# Fitting a nanobody to a helix and strand surface of a bacterial nuclease

A surface that mixes charged side chains with exposed backbone and nonpolar carbon poses an awkward chemical problem. A binder has to displace water from it, compensate the polar groups it covers, and place its own charges among neighbours of both signs. Here that surface belongs to a putative pre-16S rRNA nuclease from bacteria, and the binder is a nanobody of 115 residues.

Target sequence: MARLLGVDFGERRVGLALSDPTGTIARPLPTLKRRRGKRPPVAPVARLAEEHDVEEIVVGLPLTLEGEDSDWTREVRDFGEKLAERTGRPVAFQDERMTSVRAERAVRSLGLPKQKREEKERIDAAAAVLILQAYLDSRAT

Starting nanobody: QLQLVESGGGLVQAGGSMRLSCAASRNVRIFRIGWHRQAPGKQRELVAKIYVRRIEYADSVKGRFTISRDNTKNTVYLQMNSLKVEDTAVYYCAAYSTASEKWYWGQGTQVTVSS

The predicted pose of the binder on its target:
Amino acid sequence: MARLLGVDFGERRVGLALSDPTGTIARPLPTLKRRRGKRPPVAPVARLAEEHDVEEIVVGLPLTLEGEDSDWTREVRDFGEKLAERTGRPVAFQDERMTSVRAERAVRSLGLPKQKREEKERIDAAAAVLILQAYLDSRAT
Amino acid sequence: QLQLVESGGGLVQAGGSMRLSCAASRNVRIFRIGWHRQAPGKQRELVAKIYVRRIEYADSVKGRFTISRDNTKNTVYLQMNSLKVEDTAVYYCAAYSTASEKWYWGQGTQVTVSS
């Protein structure tokens, strides 16, 4: 039917996830790195959305614990707006207040060696999957 | 940022049909977009909306009204069949941007169903 793309927009990395064609189950995609001082990676993410013919993009929204916008939250909103304009696809935000904690806990529970880029990439990938999966599950109810 | 212009309203007999159009100034695909109506003395209510592939109808219009979207023309339609006098209202096109969290409204078009 149609796939969805999940995005965990971070300062140094962009976590990515893709749903199956029925929009039921999320799986991770390779993480994108950001260069300091460079523009947000709208084009690479848009290219992924086009390549997979996604019908919707879901961006994690990093609200404060009180549910309010921070400066970073506003940057994430700006990124989502640019992504919608670039792809012509709808962009929705998914509240991620607990998703990063769950992702970090899940990766650490695997017993893998701590430190190294690979651990951080796994945490970012897990976060994107959790963001997208939460959105997919909310549609099913 | 987004302009919505309704057309197609007017007078119609009960049991008749009418099609409303909402022309958008930008890509309708990126919005949660649809139709609301306000009858005299009543609050504005959702009639139908479309987002991605999900469509929602008010219970009072299910089976009689059909919403559709033409992404190439940036237009949303409401096909209204089996019209009833109680469908008389001003019909508004409305869009919500999930990305900017803003609502956009048209000026409305009158639909009058005579018995």

All structures and outcomes here are computed, and none has been confirmed by experiment. Numbering runs sequentially along each chain, without an antibody numbering scheme.

In the starting model, the binder's CDR1 lies by target E85 and the loop from G88 to P90. CDR2 faces target E55 and E56, and CDR3 meets the target helix bearing R77 and E81. Each step mutates the best design so far, called the baseline, and is compared with it.

## CDR3 against the helix

Step 1 is A99F, in CDR3. The binder's alanine touches only target E81. For this mutation, the model expects binding to rise.

The phenyl ring reaches target G80, E81 and A84 on the helix and V91 and F93 on the strand, probably filling a space between them that a methyl group leaves open. Nearby, binder R26 gains a salt bridge to target E81, binder I30 meets target A84, and binder T98 gains a backbone hydrogen bond with target R77. A few contacts go, including the hydrogen bond from binder N27 to the target's G88 backbone. A99F joins the baseline.

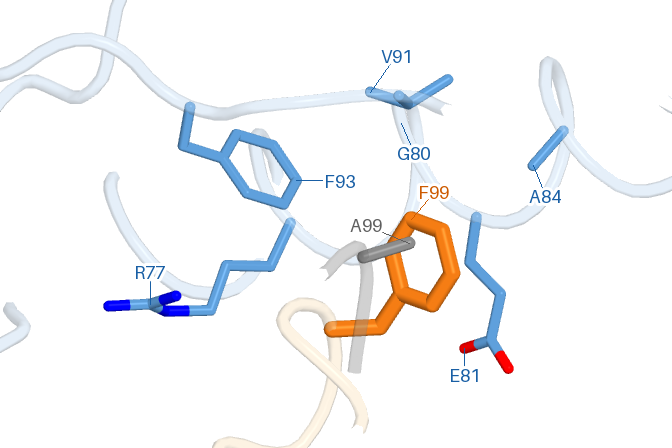
A99F beside target R77, G80, E81, A84, V91 and F93, with the old side chain gray, the new one orange and target residues blue. These views use one predicted model apiece and draw its polar contacts as dashes; the text counts only contacts that most of the models share.

Step 2 is F99H, which exchanges the ring spanning the target's helix and strand for an imidazole. Relative to the baseline, predicted affinity is sharply lowered.

The model can no longer place the binder with confidence, so there are no new contacts to read. Histidine is smaller and much more polar, and burying its nitrogens against this largely nonpolar patch may be costly. F99 stays.

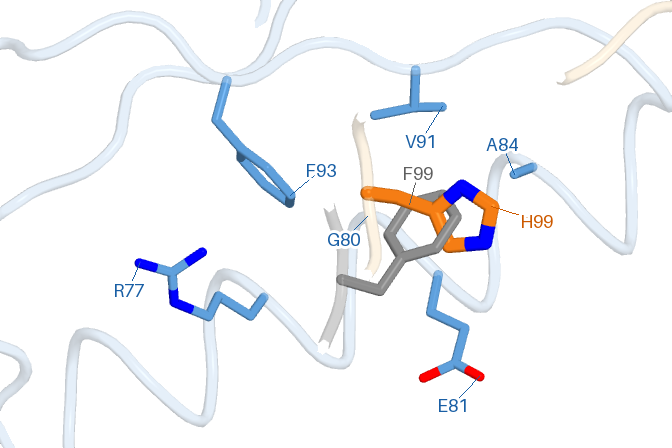
F99H among target R77, G80, E81, A84, V91 and F93.

## Around the target's loop and adjoining strand

Step 3 combines I30F and E101Y. Binder I30 rests on target A84, G88 and P90, while binder E101 forms a salt bridge with target R77 close to the target's acidic D69. Judged against the baseline, this variant's modelled hold is far looser.

No reliable arrangement of the complex emerges. The ring at 30 might crowd the loop, or tyrosine might fit badly at 101, but the pair cannot separate these explanations. Neither mutation is kept.

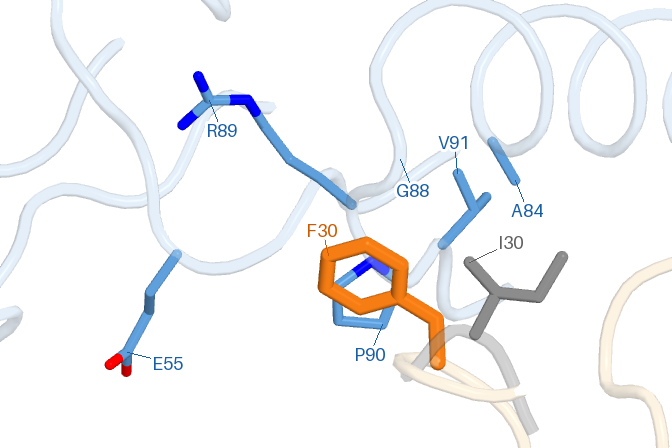
I30F, laid onto the earlier design's pose, with target A84, G88, R89 and P90.

Step 4 is I30M alone, again replacing the side chain that lies on target A84, G88 and P90. Swap in methionine and the nanobody is predicted to be a much weaker binder.

Its position on the target becomes uncertain. Methionine is nonpolar and similar in volume, which suggests that the branched, less flexible shape of isoleucine matters. The baseline retains I30.

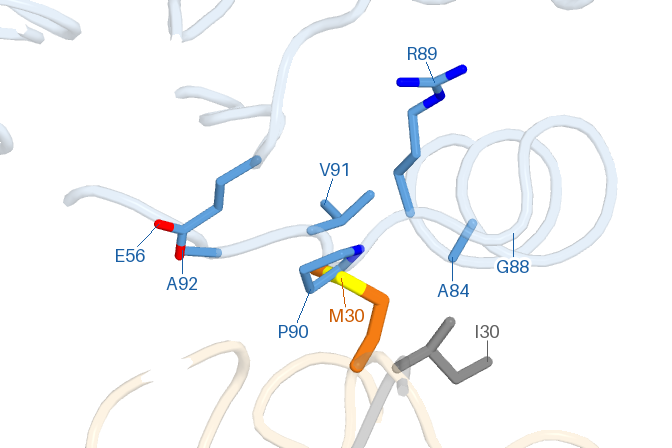
I30M, superposed on the earlier design's pose, near target A84 and G88 through A92.

Step 5 pairs V52L with T98R. Binder V52 contacts target E55, E56 and P90; binder T98 lies against target F93 and has its backbone hydrogen bond with target R77. Following these mutations, the target is expected to be bound less well than by the baseline.

Binder R98 keeps those contacts, reaches target A92 and adds a salt bridge to target E56, while binder L52 loses touch with target E55. The contacts do not readily explain the decline. Leucine may fit less neatly, or confining the arginine may cost more than its salt bridge returns. Both are dropped.

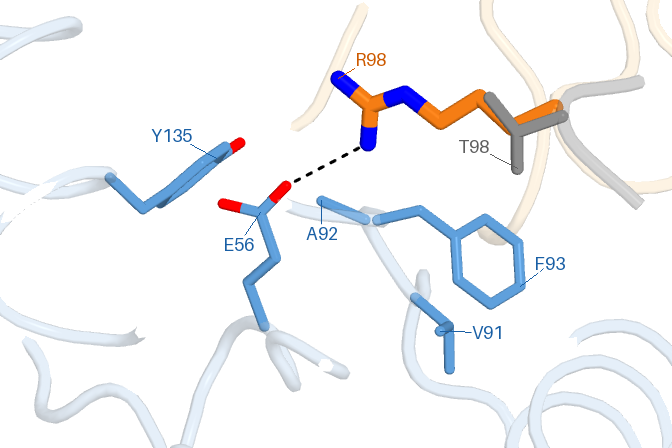
T98R with target E56, V91, A92, F93 and Y135.

Step 6, I30Y, puts a phenol where the binder's isoleucine meets target A84, G88 and P90. The model expects binding to fall steeply.

It finds no convincing placement for this variant. A long, flat ring plausibly cannot settle where a compact aliphatic group does, at the junction of helix and loop. The baseline is unchanged.

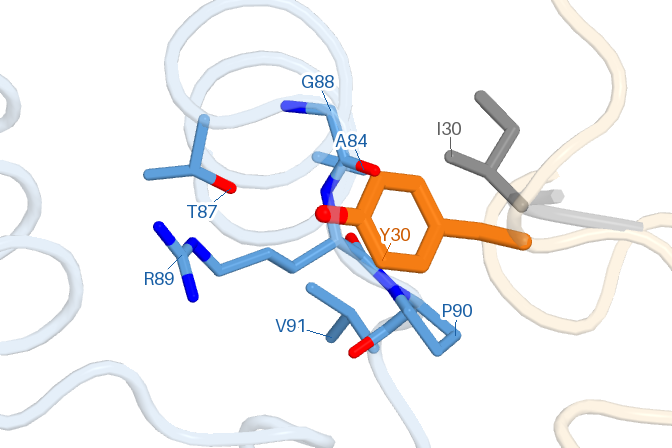
I30Y, laid onto the earlier design's pose, beside target A84 and T87 through V91.

Step 7 is F99V, trading the ring that touches target G80, E81, A84, V91 and F93 for a small branched group. Predicted affinity is lowered relative to the baseline.

Valine still meets target E81, V91 and F93 but misses G80 and A84. The contacts that binder R26, I30 and T98 gained in step 1 also disappear, although some earlier ones return. Nonpolar character alone seems insufficient without the reach of phenylalanine, which is retained.

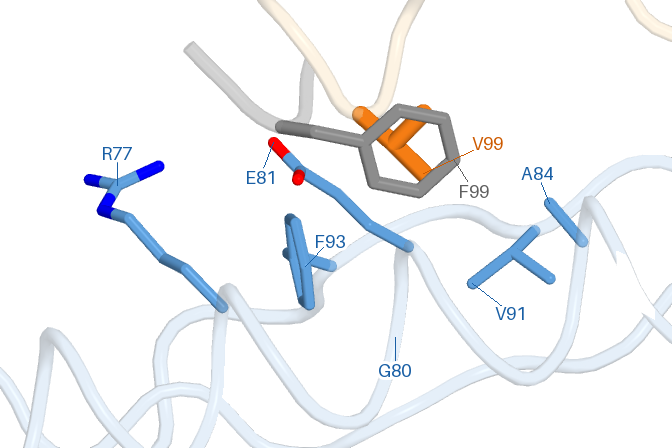
F99V against target R77, G80, E81, A84, V91 and F93.

Step 8, I30K, brings a positive charge to the binder's contact with target A84, G88 and P90. Against the baseline, the computed hold on the target is far looser.

The model gives no trustworthy complex. Lysine lacks the branching of isoleucine, and its charge might be partly buried or sit uncomfortably near target R89. I30 stays.

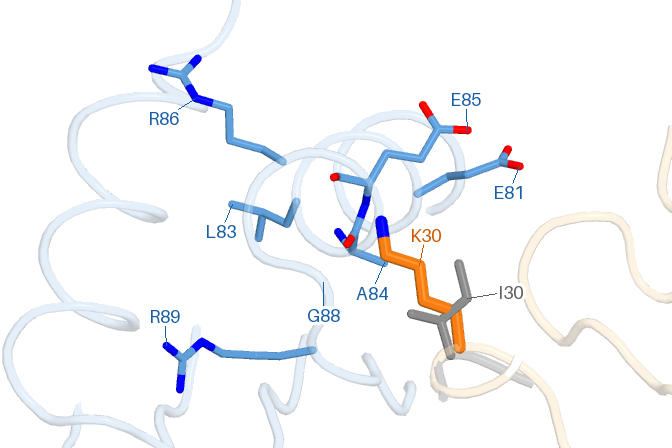
I30K, overlaid on the earlier design's pose, with target E81, A84, E85, G88 and R89.

## CDR3 beside target D69 and R77

Step 9 is E101D, shortening the binder's glutamate, which lies along target R77 and pairs with its charge while close to target D69. With aspartate swapped in, the nanobody is predicted to bind much like the baseline.

D101 only grazes target R77, and both the salt bridge and the close approach to target D69 are gone. An attraction and a repulsion may have been lost together, with little net effect. The mutation is not carried forward.

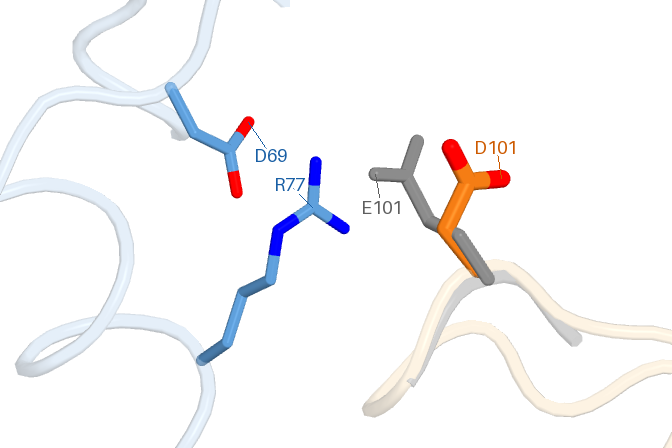
E101D with target D69 and R77.

Step 10 is E101Q, which keeps the length of the glutamate beside target D69 and R77 but removes its charge. Following this mutation, the target is expected to be bound better than by the baseline.

Glutamine still lies against target R77 and now hydrogen bonds to both R77 and D69. An amide can donate and accept hydrogen bonds, so it probably suits a pair of opposite charges better than a carboxylate, which must repel one of them. E101Q joins A99F in the baseline.

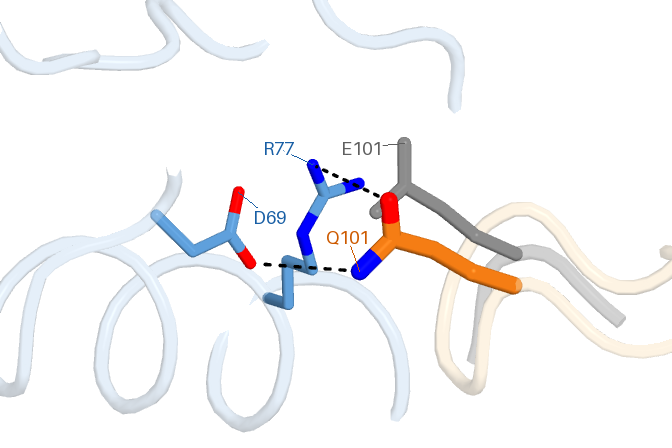
E101Q beside target D69 and R77.

## The strand face and the binder's periphery

Step 11 combines Y51W and T98D. Binder Y51 hydrogen bonds to target E56 and leans on it and on target P90, while binder T98 contacts target F93 and R77. For this pair, the model expects binding to rise.

Tryptophan preserves the hydrogen bond to target E56 and extends across target P90, V91 and A92. Binder D98 makes the same contacts as the threonine. Broader coverage of the strand by the indole is a plausible reason, but neither mutation is tested alone, so the gain belongs to the pair. Both enter the baseline.

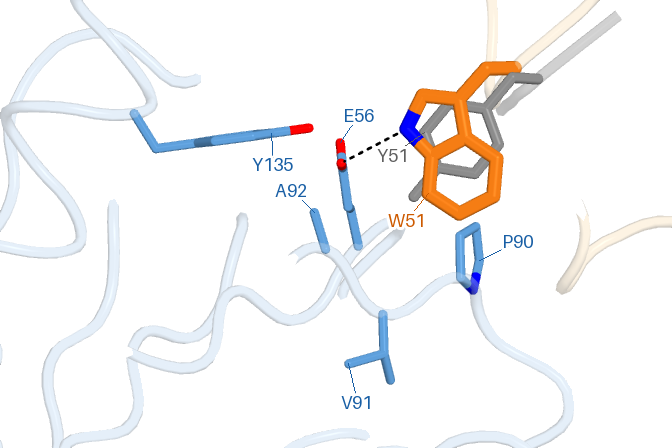
Y51W with target E56, P90, V91, A92 and Y135.

Step 12, K102E, reverses the charge of a CDR3 residue that has no persistent contact with the target. Predicted affinity is neither appreciably raised nor lowered.

The glutamate finds no partner either, which probably explains the indifference. The baseline keeps K102.

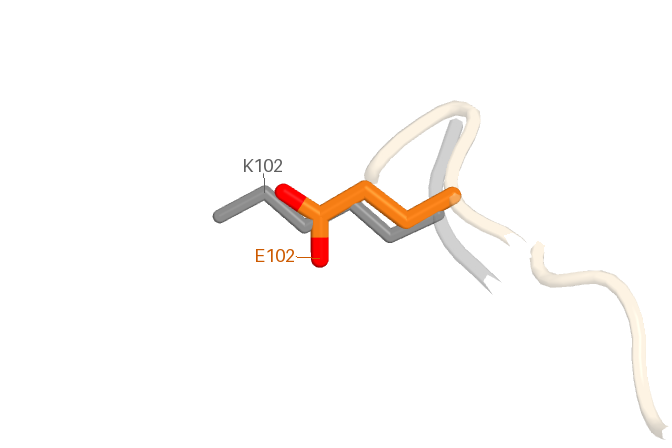
K102E, with no target residue near enough to draw.

Step 13 is E56D, at the binder's own E56, a CDR2 residue that does not steadily engage the target. The modelled hold is about as firm as the baseline's.

Aspartate likewise stays out of the interface, where a methylene more or less should matter little. It is not adopted.

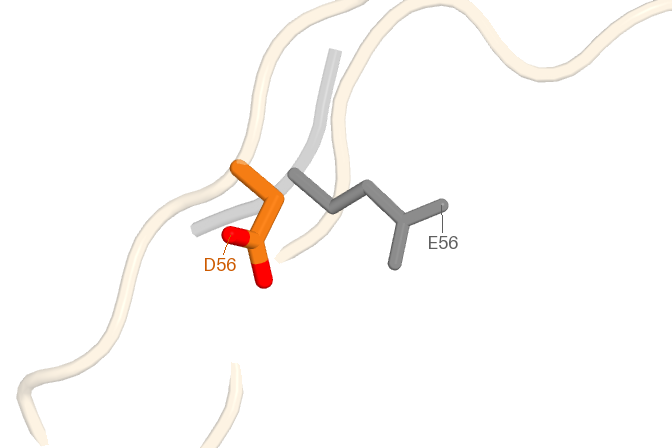
Binder E56D, with no target residue within drawing range.

## CDR1 and CDR2 around target E55 and P90

Step 14 joins I30T to V52G. In the current baseline, binder I30 touches target A84 and G88, and binder V52 touches target E55, E56 and P90. Swap in both and the nanobody is predicted to be a far weaker binder.

The complex loses any dependable geometry. Threonine is branched but smaller and polar, while glycine removes a side chain and may loosen CDR2. Either or both could be responsible, and neither is kept.

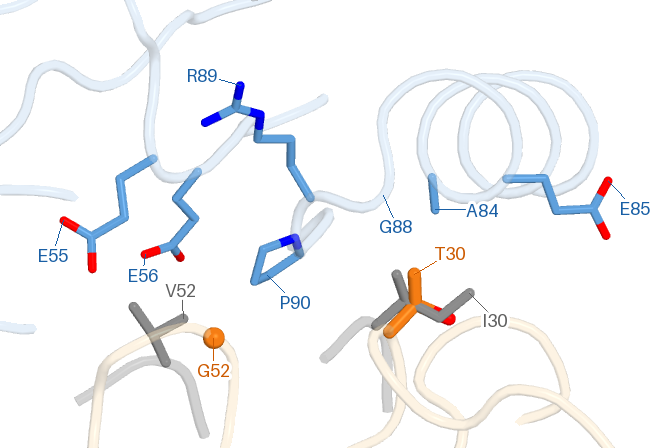
I30T and V52G with target E55, E56, A84, G88 and P90.

Step 15, F31Y, adds a hydroxyl to a CDR1 ring that makes no lasting target contact. Following this mutation, the target is expected to be bound about as well as by the baseline.

Tyrosine also remains unengaged. Binder R29 comes to rest against target R89, apparently with little net benefit, and F31 stays.

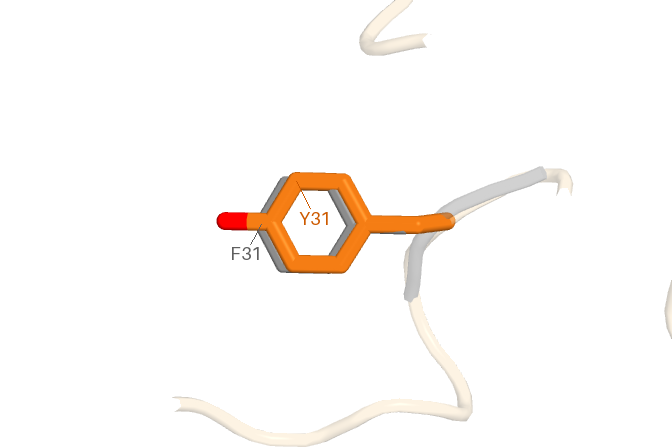
F31Y, with no target residue close enough to show.

Step 16 combines V52N and R53N. Binder V52 sits against target E55, E56 and P90, and binder R53 forms a salt bridge with target E55. For these mutations, the model expects binding to fall.

N52 hydrogen bonds to target E56 and still meets target P90, but N53 scarcely reaches target E55. Binder W51 loses its hydrogen bond to target E56 and its contact with target V91, while binder R29 pairs with target E55 and touches target R89. The new contacts seem not to repay the lost salt bridge and the disturbed tryptophan, though the two mutations cannot be disentangled. Both are discarded.

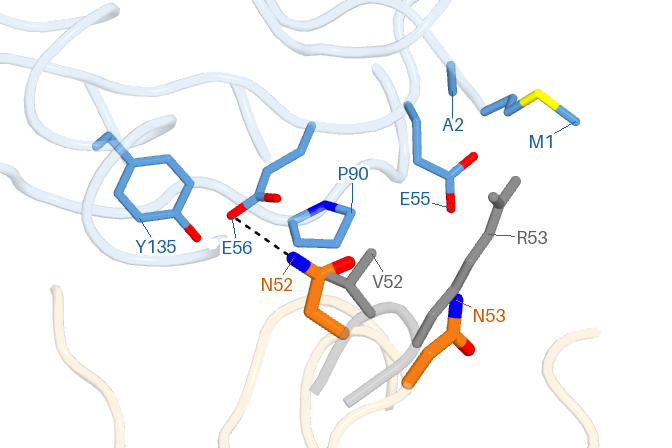
V52N and R53N with target M1, A2, E55, E56, P90 and Y135.

## The assembled interface

The best design is the baseline from step 11, carrying Y51W, T98D, A99F and E101Q. It is predicted to bind far better than the starting nanobody, with moderate confidence in the modelled interface.

Final nanobody: QLQLVESGGGLVQAGGSMRLSCAASRNVRIFRIGWHRQAPGKQRELVAKIWVRRIEYADSVKGRFTISRDNTKNTVYLQMNSLKVEDTAVYYCAAYSDFSQKWYWGQGTQVTVSS

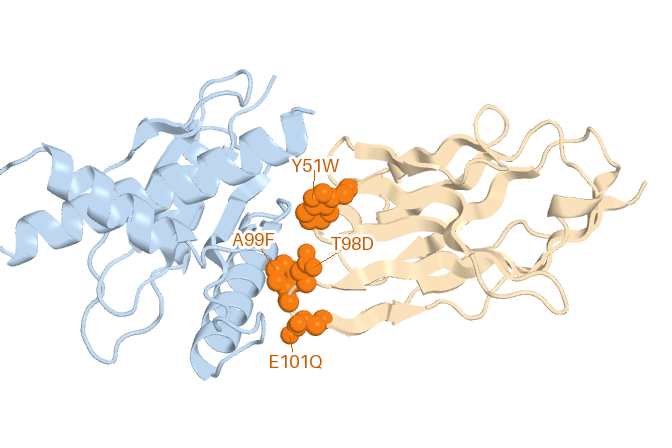
The whole final complex, with the target pale blue, the binder pale orange and side chains that differ from the start as orange spheres.

The predictions favor a closely fitted nonpolar centre with polar partners around it. At binder position 99 they favor phenylalanine, large enough to span the target's helix and strand, over alanine, valine or histidine. At 30 they favor isoleucine, since methionine, tyrosine and lysine each carry a large predicted penalty. At 101, a neutral amide that reaches both target D69 and R77 is preferred to an acid.

Along the strand, binder W51 and D98 are favored as a pair. Binder V52 and R53 supply a small nonpolar group at target P90 and a positive charge at target E55, though the case for keeping them rests on double mutations. The substitutions tried at binder positions 31, 56 and 102, outside the steady contacts, make little predicted difference. The models argue against reshaping I30, against shrinking position 99 or making it polar, and against assuming that an extra salt bridge will improve the interface.